The target was a BTB domain-containing protein from Heteroderinae.

Target sequence: MSKSDSLGGRMKRLLGTGDGADVHFLVEEGDEQELLPAHTQILMASSDVFEAMFRFDARNAKVAGAAGTVKEVKPVEVPDVEVGAFKTMLAFIYADDLRGLNGENAIAVLCAANKYDVDGLVKACVDFPKAKLSNVFIALVQARFLGKE

Starting minibinder sequence: SESDKMLLKMFKSMLDELKELMPVIEFINKALVPDFEEFLDDLESILDEAEEKGSVDESTYDKLEKVFLKFLEKFFGPDDSEYKELKALASQ

All structures and changes in binding were computed, not measured.

## Variant 1

Substitutions F11->L/E58->S produced no appreciable change in predicted affinity from the template (the best design so far, initially the starting sequence). In binder helix 1, F11 had rested against target L140 and A143, whereas leucine only grazed L140. In helix 3, serine gave up the salt bridge to target R144. Neither original contact appeared essential, and the template was retained.

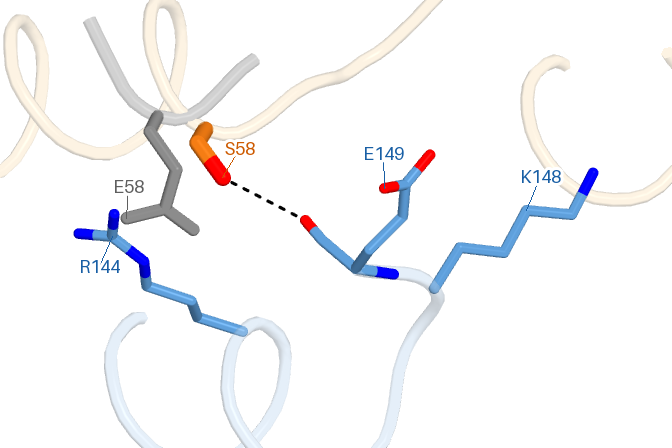
E58->S near target R144, K148 and E149, with the old side chain gray, the new one orange and target residues blue. Throughout, dashed lines are the polar contacts of just the one model drawn; the discussion ignores those that don't recur across predictions.

## Variant 2

The L18->V/E65->M variant roughly kept the template's predicted affinity and was not adopted. The shorter V18 in helix 1 held target V136 but lost L133, which binder L72 now reached. In helix 3, M65 kept target F137 and L140 while exchanging the R144 salt bridge for a nonpolar contact with V141. Gains and losses may have balanced.

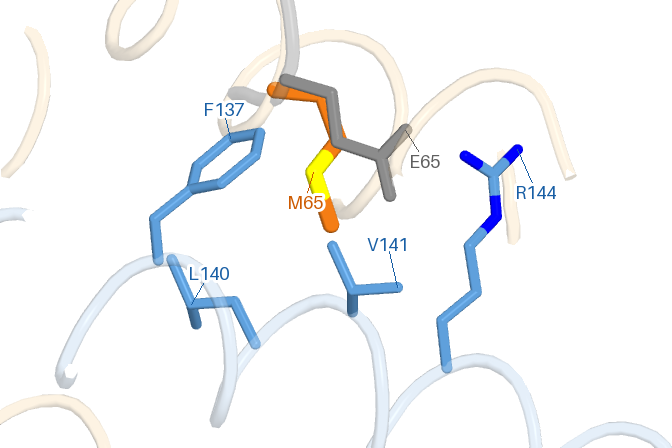
E65->M beside target F137, L140, V141 and R144.

## Variant 3

In modelled binding, F11->S/L89->M was neither a gain nor a loss, and the template stood. Serine at position 11 made no lasting contact with the target, again suggesting that the aromatic ring was dispensable. In helix 4, the similarly hydrophobic methionine covered target I138 and V141 as leucine had.

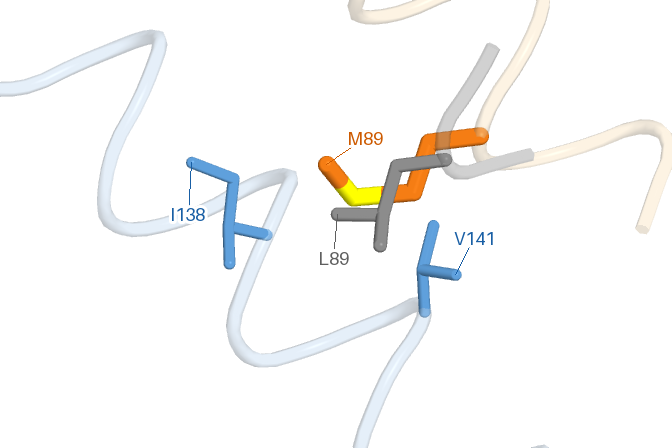
L89->M beside target I138 and V141.

## Variant 4

The E20->H/E82->F variant offered no predicted advantage or penalty and was set aside. H20 in helix 1 removed a negative charge near target E104 and lay against G103 and E104. F82 in helix 4 replaced a hydrogen bond to target S134 with packing against K130 and S134. Any relief of charge repulsion may have been offset by the lost hydrogen bond.

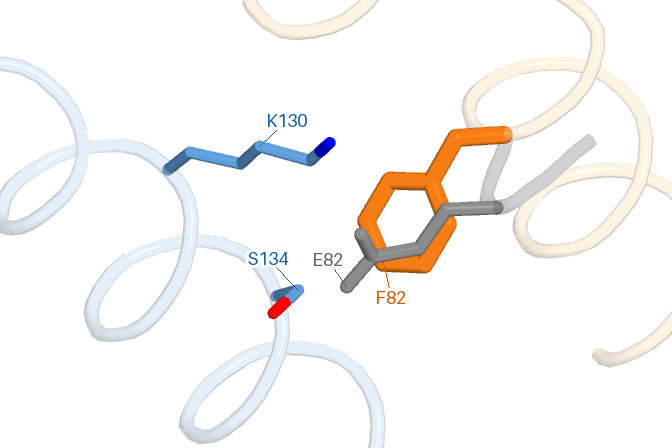
E82->F beside target K130 and S134.

## Variant 5

The binder was altered by Y61->R/F71->H, and its predicted grip on the target tightened. Both positions lay in helix 3. Y61 had packed against target L140, A143 and R144; arginine instead lay along R144 and hydrogen-bonded to its backbone. H71 preserved the contact with target L133. Elsewhere, binder I25 gained target P129, and binder E65 lost target F137.

Arginine's long reach and hydrogen-bond donors suit an exposed backbone carbonyl, which may explain the gain, although neither substitution was tested alone. Both were carried forward in the new template.

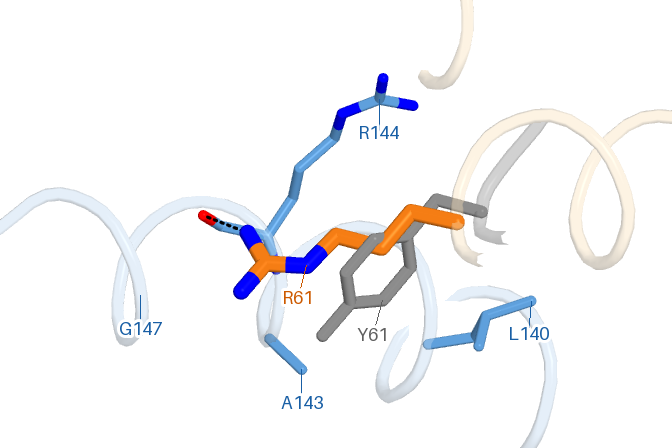
Y61->R beside target L140, A143, R144 and G147.

## Variant 6

For F76->M/A90->G, computed affinity stayed near that of the template, which was retained. M76 in helix 3 still lay against target K130, while glycine in helix 4 reduced the packing on target F137 to a glancing contact. Nearby adjustments, including a hydrogen bond from binder R61 to the backbone of target A143, may have compensated.

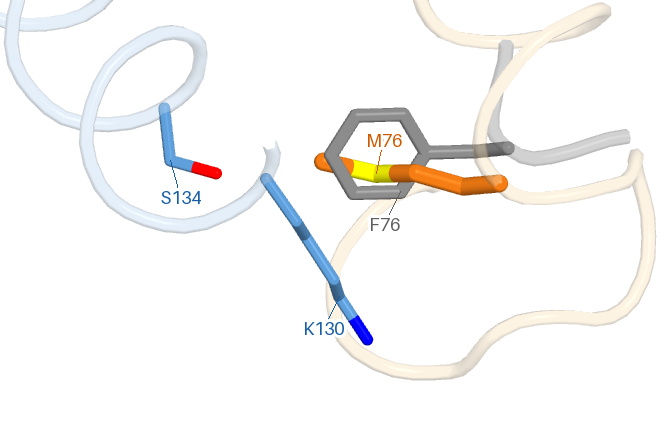
F76->M beside target K130 and S134.

## Variant 7

The F11->L/L21->H variant lost much of its predicted affinity and was rejected. L21 in helix 1 had nestled among target F128, P129 and K132, but the variant could not be placed reliably on the target. Because F11->L had been tolerated in variant 1, the likelier cause was the polar histidine entering a largely nonpolar site.

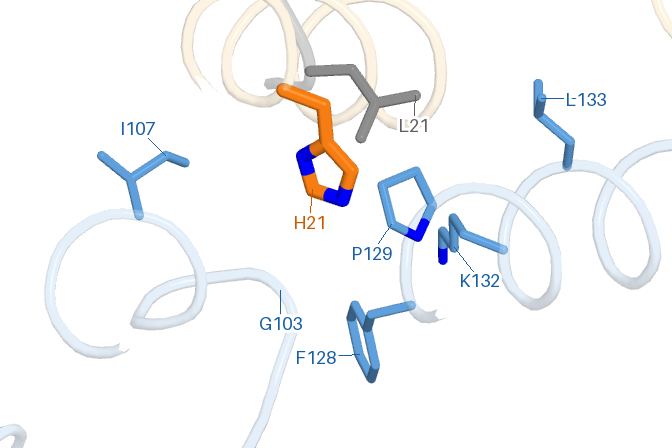
L21->H near target F128, P129, K132 and L133.

## Variant 8

In predicted binding, L21->F/D80->E was a large step backward from the template and was discarded. Binder D80, in a loop, had formed a salt bridge with target K130, and glutamate conserved its charge. No dependable binding geometry emerged, so new contacts could not be assessed. Taken with variant 7, the result suggested that position 21 needed leucine's shape as well as its hydrophobicity.

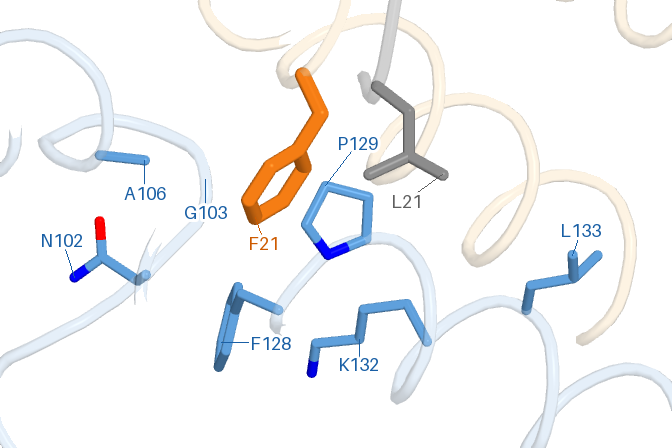
L21->F near target A106, F128, P129 and K132.

## Variant 9

The M10->F/F36->Y variant was predicted to bind about equally well and was not kept. In helix 1, M10 had only brushed target A143, whereas phenylalanine covered A139 and A143. Position 36 in helix 2 remained at the fringe of target L133. The contacts did not explain why the added packing brought no benefit.

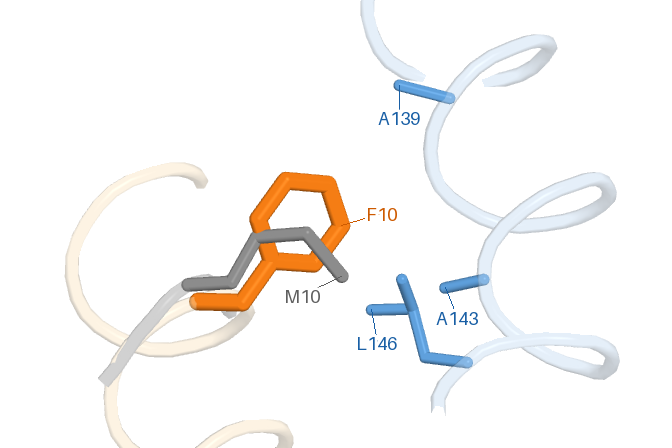
M10->F beside target A139, A143 and L146.

## Variant 10

Introducing E58->Y/E65->I left the binder's modelled grip much as it was, and the template remained. Both glutamates had formed salt bridges with target R144, and these disappeared along with that of binder D62. In exchange, Y58 packed against and hydrogen-bonded to target K148, and I65 added target F137 to its L140 contact. These interactions may have made up for the charge pairs.

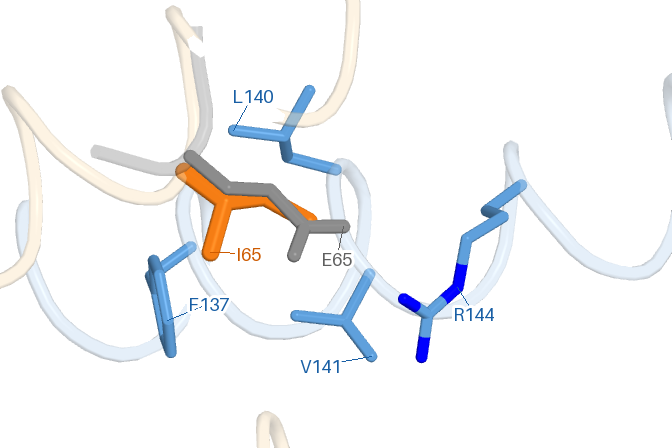
E65->I beside target F137, L140, V141 and R144.

## Variant 11

With L7->Q/E65->D, predicted affinity showed no real departure from the template, and neither substitution was adopted. Position 7 in helix 1 stayed peripheral to target A143. The shorter D65 kept the salt bridge to target R144 but no longer reached L140. Binder E58, R61 and D62 lost their polar bonds to R144, while the backbone of binder A90 gained one, suggesting that this region accepted several arrangements.

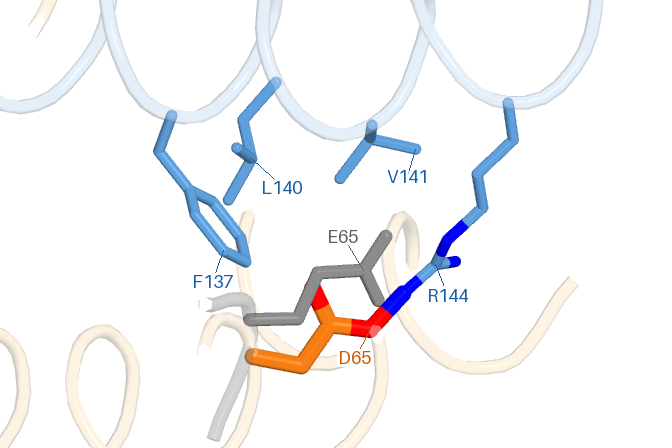
E65->D beside target F137, L140, V141 and R144.

## Variant 12

The F27->W/A90->V variant lost predicted affinity and was rejected. Both larger residues kept their target partners: I107 and L110 for W27 in helix 1, and F137 for V90 in helix 4. However, binder V24 shifted from target A106 to I107, binder R61 lost its hydrogen bond to the target backbone, and binder L89 lost target I138. Added bulk at either site may have displaced the binder.

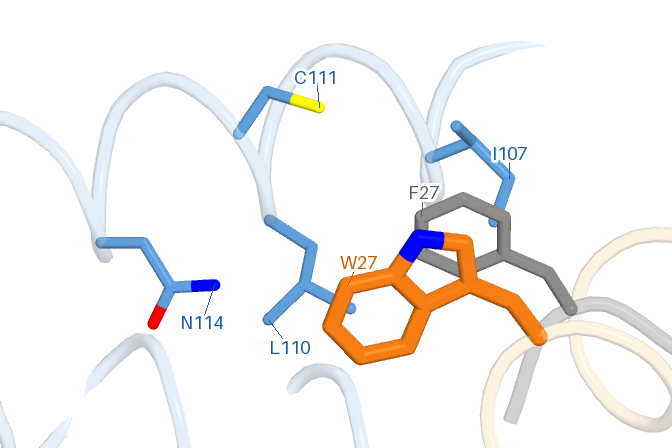
F27->W beside target I107, L110, C111 and N114.

## Variant 13

In computed binding, V24->L/L43->M improved on the template. In helix 1, V24 had contacted target G103, A106 and P129; the longer leucine gave up G103 and reached F128. Position 43 in helix 2 went from no stable contact to a marginal one with target L140. Hydrophobic packing against F128 was a plausible source of the gain, though the two effects were not separated. This variant became the template.

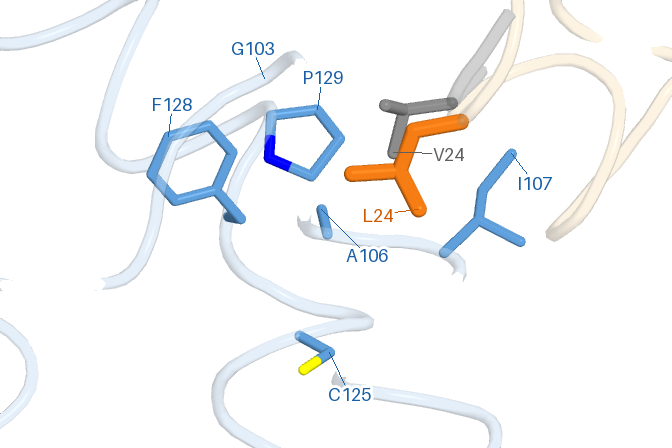
V24->L near target G103, A106, F128 and P129.

## Variant 14

The L21->R/L64->G variant was dropped, as it was predicted to bind far worse. No trustworthy complex was obtained. Arginine put a long, charged chain where L21 had met target F128, P129 and K132. Glycine removed the side chain that had covered target L140 and may also have destabilized helix 3. Either could have been responsible, although the loss matched the earlier replacements of L21.

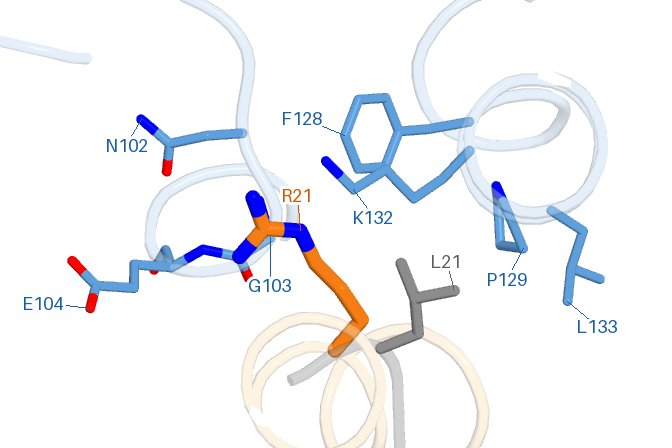
L21->R, overlaid on the template's pose, near target E104, F128, P129 and K132.

## Variant 15

The binder was modified by S45->G/D62->E, and its expected hold on the target was essentially unchanged. Neither position 45 in helix 2 nor position 62 in helix 3 consistently touched the target in the template or the variant, which probably explained the result. The template was retained.

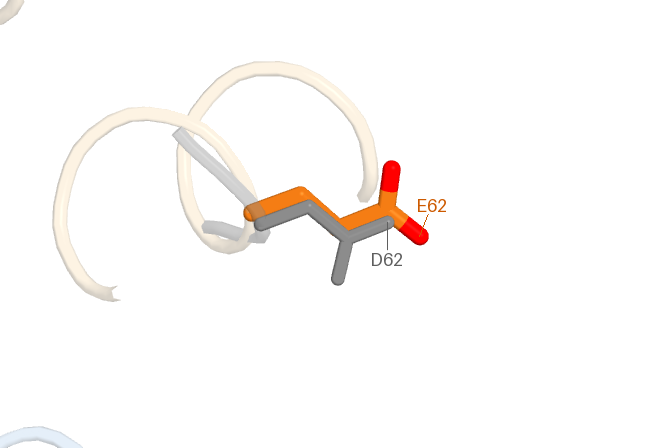
D62->E, with no target residue close enough to be drawn.

## Variant 16

For L24->F/L89->Q, predicted affinity declined from the template, and the variant was rejected. F24 kept leucine's partners and added target I107, L110 and C125, but binder I28 lost target V126. The polar Q89 only skimmed target I138 and V141, which leucine had covered. Crowding by the ring, lost hydrophobic packing in helix 4, or both may have outweighed the extra contacts.

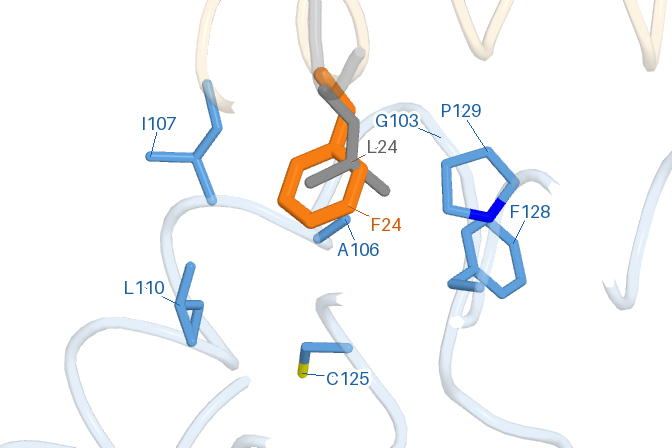
L24->F near target A106, I107, L110, C125, F128 and P129.

## Final design and interface preferences

The best design was variant 13, carrying V24->L/L43->M/Y61->R/F71->H. It was predicted to bind far better than the starting design, and its interface was modelled with confidence.

Final sequence: SESDKMLLKMFKSMLDELKELMPLIEFINKALVPDFEEFLDDMESILDEAEEKGSVDESTRDKLEKVFLKHLEKFFGPDDSEYKELKALASQ

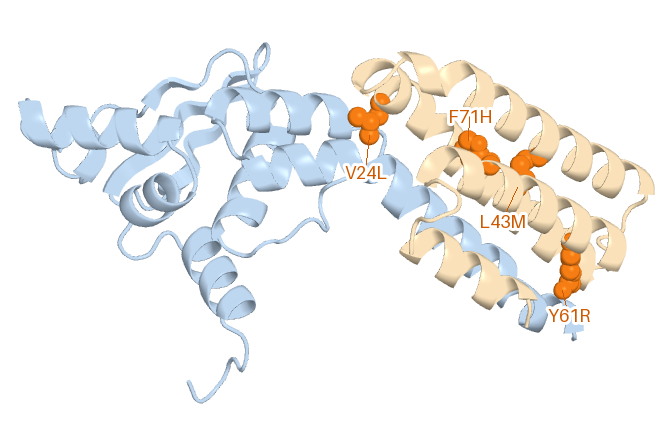
The final complex, with the target pale blue, the binder pale orange and the side chains changed by V24->L/L43->M/Y61->R/F71->H as orange spheres.

The predictions favored a broad hydrophobic face with closely matched side-chain sizes. In binder helix 1, leucines at positions 21 and 24 met target F128 and P129, and F27 covered target I107 and L110. In helices 3 and 4, nonpolar L64, F68, L72, F75, L86 and L89 covered the target surface around L133, F137, I138, L140 and V141, although several were never varied. R61, which hydrogen-bonded to the backbone of target R144, was favored together with H71, as was L24 together with M43.

Binder positions 11, 58 and 65 tolerated varied side chains, and individual salt bridges to target R144 appeared dispensable. Although every substitution was tested in a pair, the predictions argued most strongly against an aromatic or charged replacement for L21. They also disfavored the variants with glycine at 64, larger residues at 27 and 90, or an aromatic ring at 24 combined with a polar residue at 89.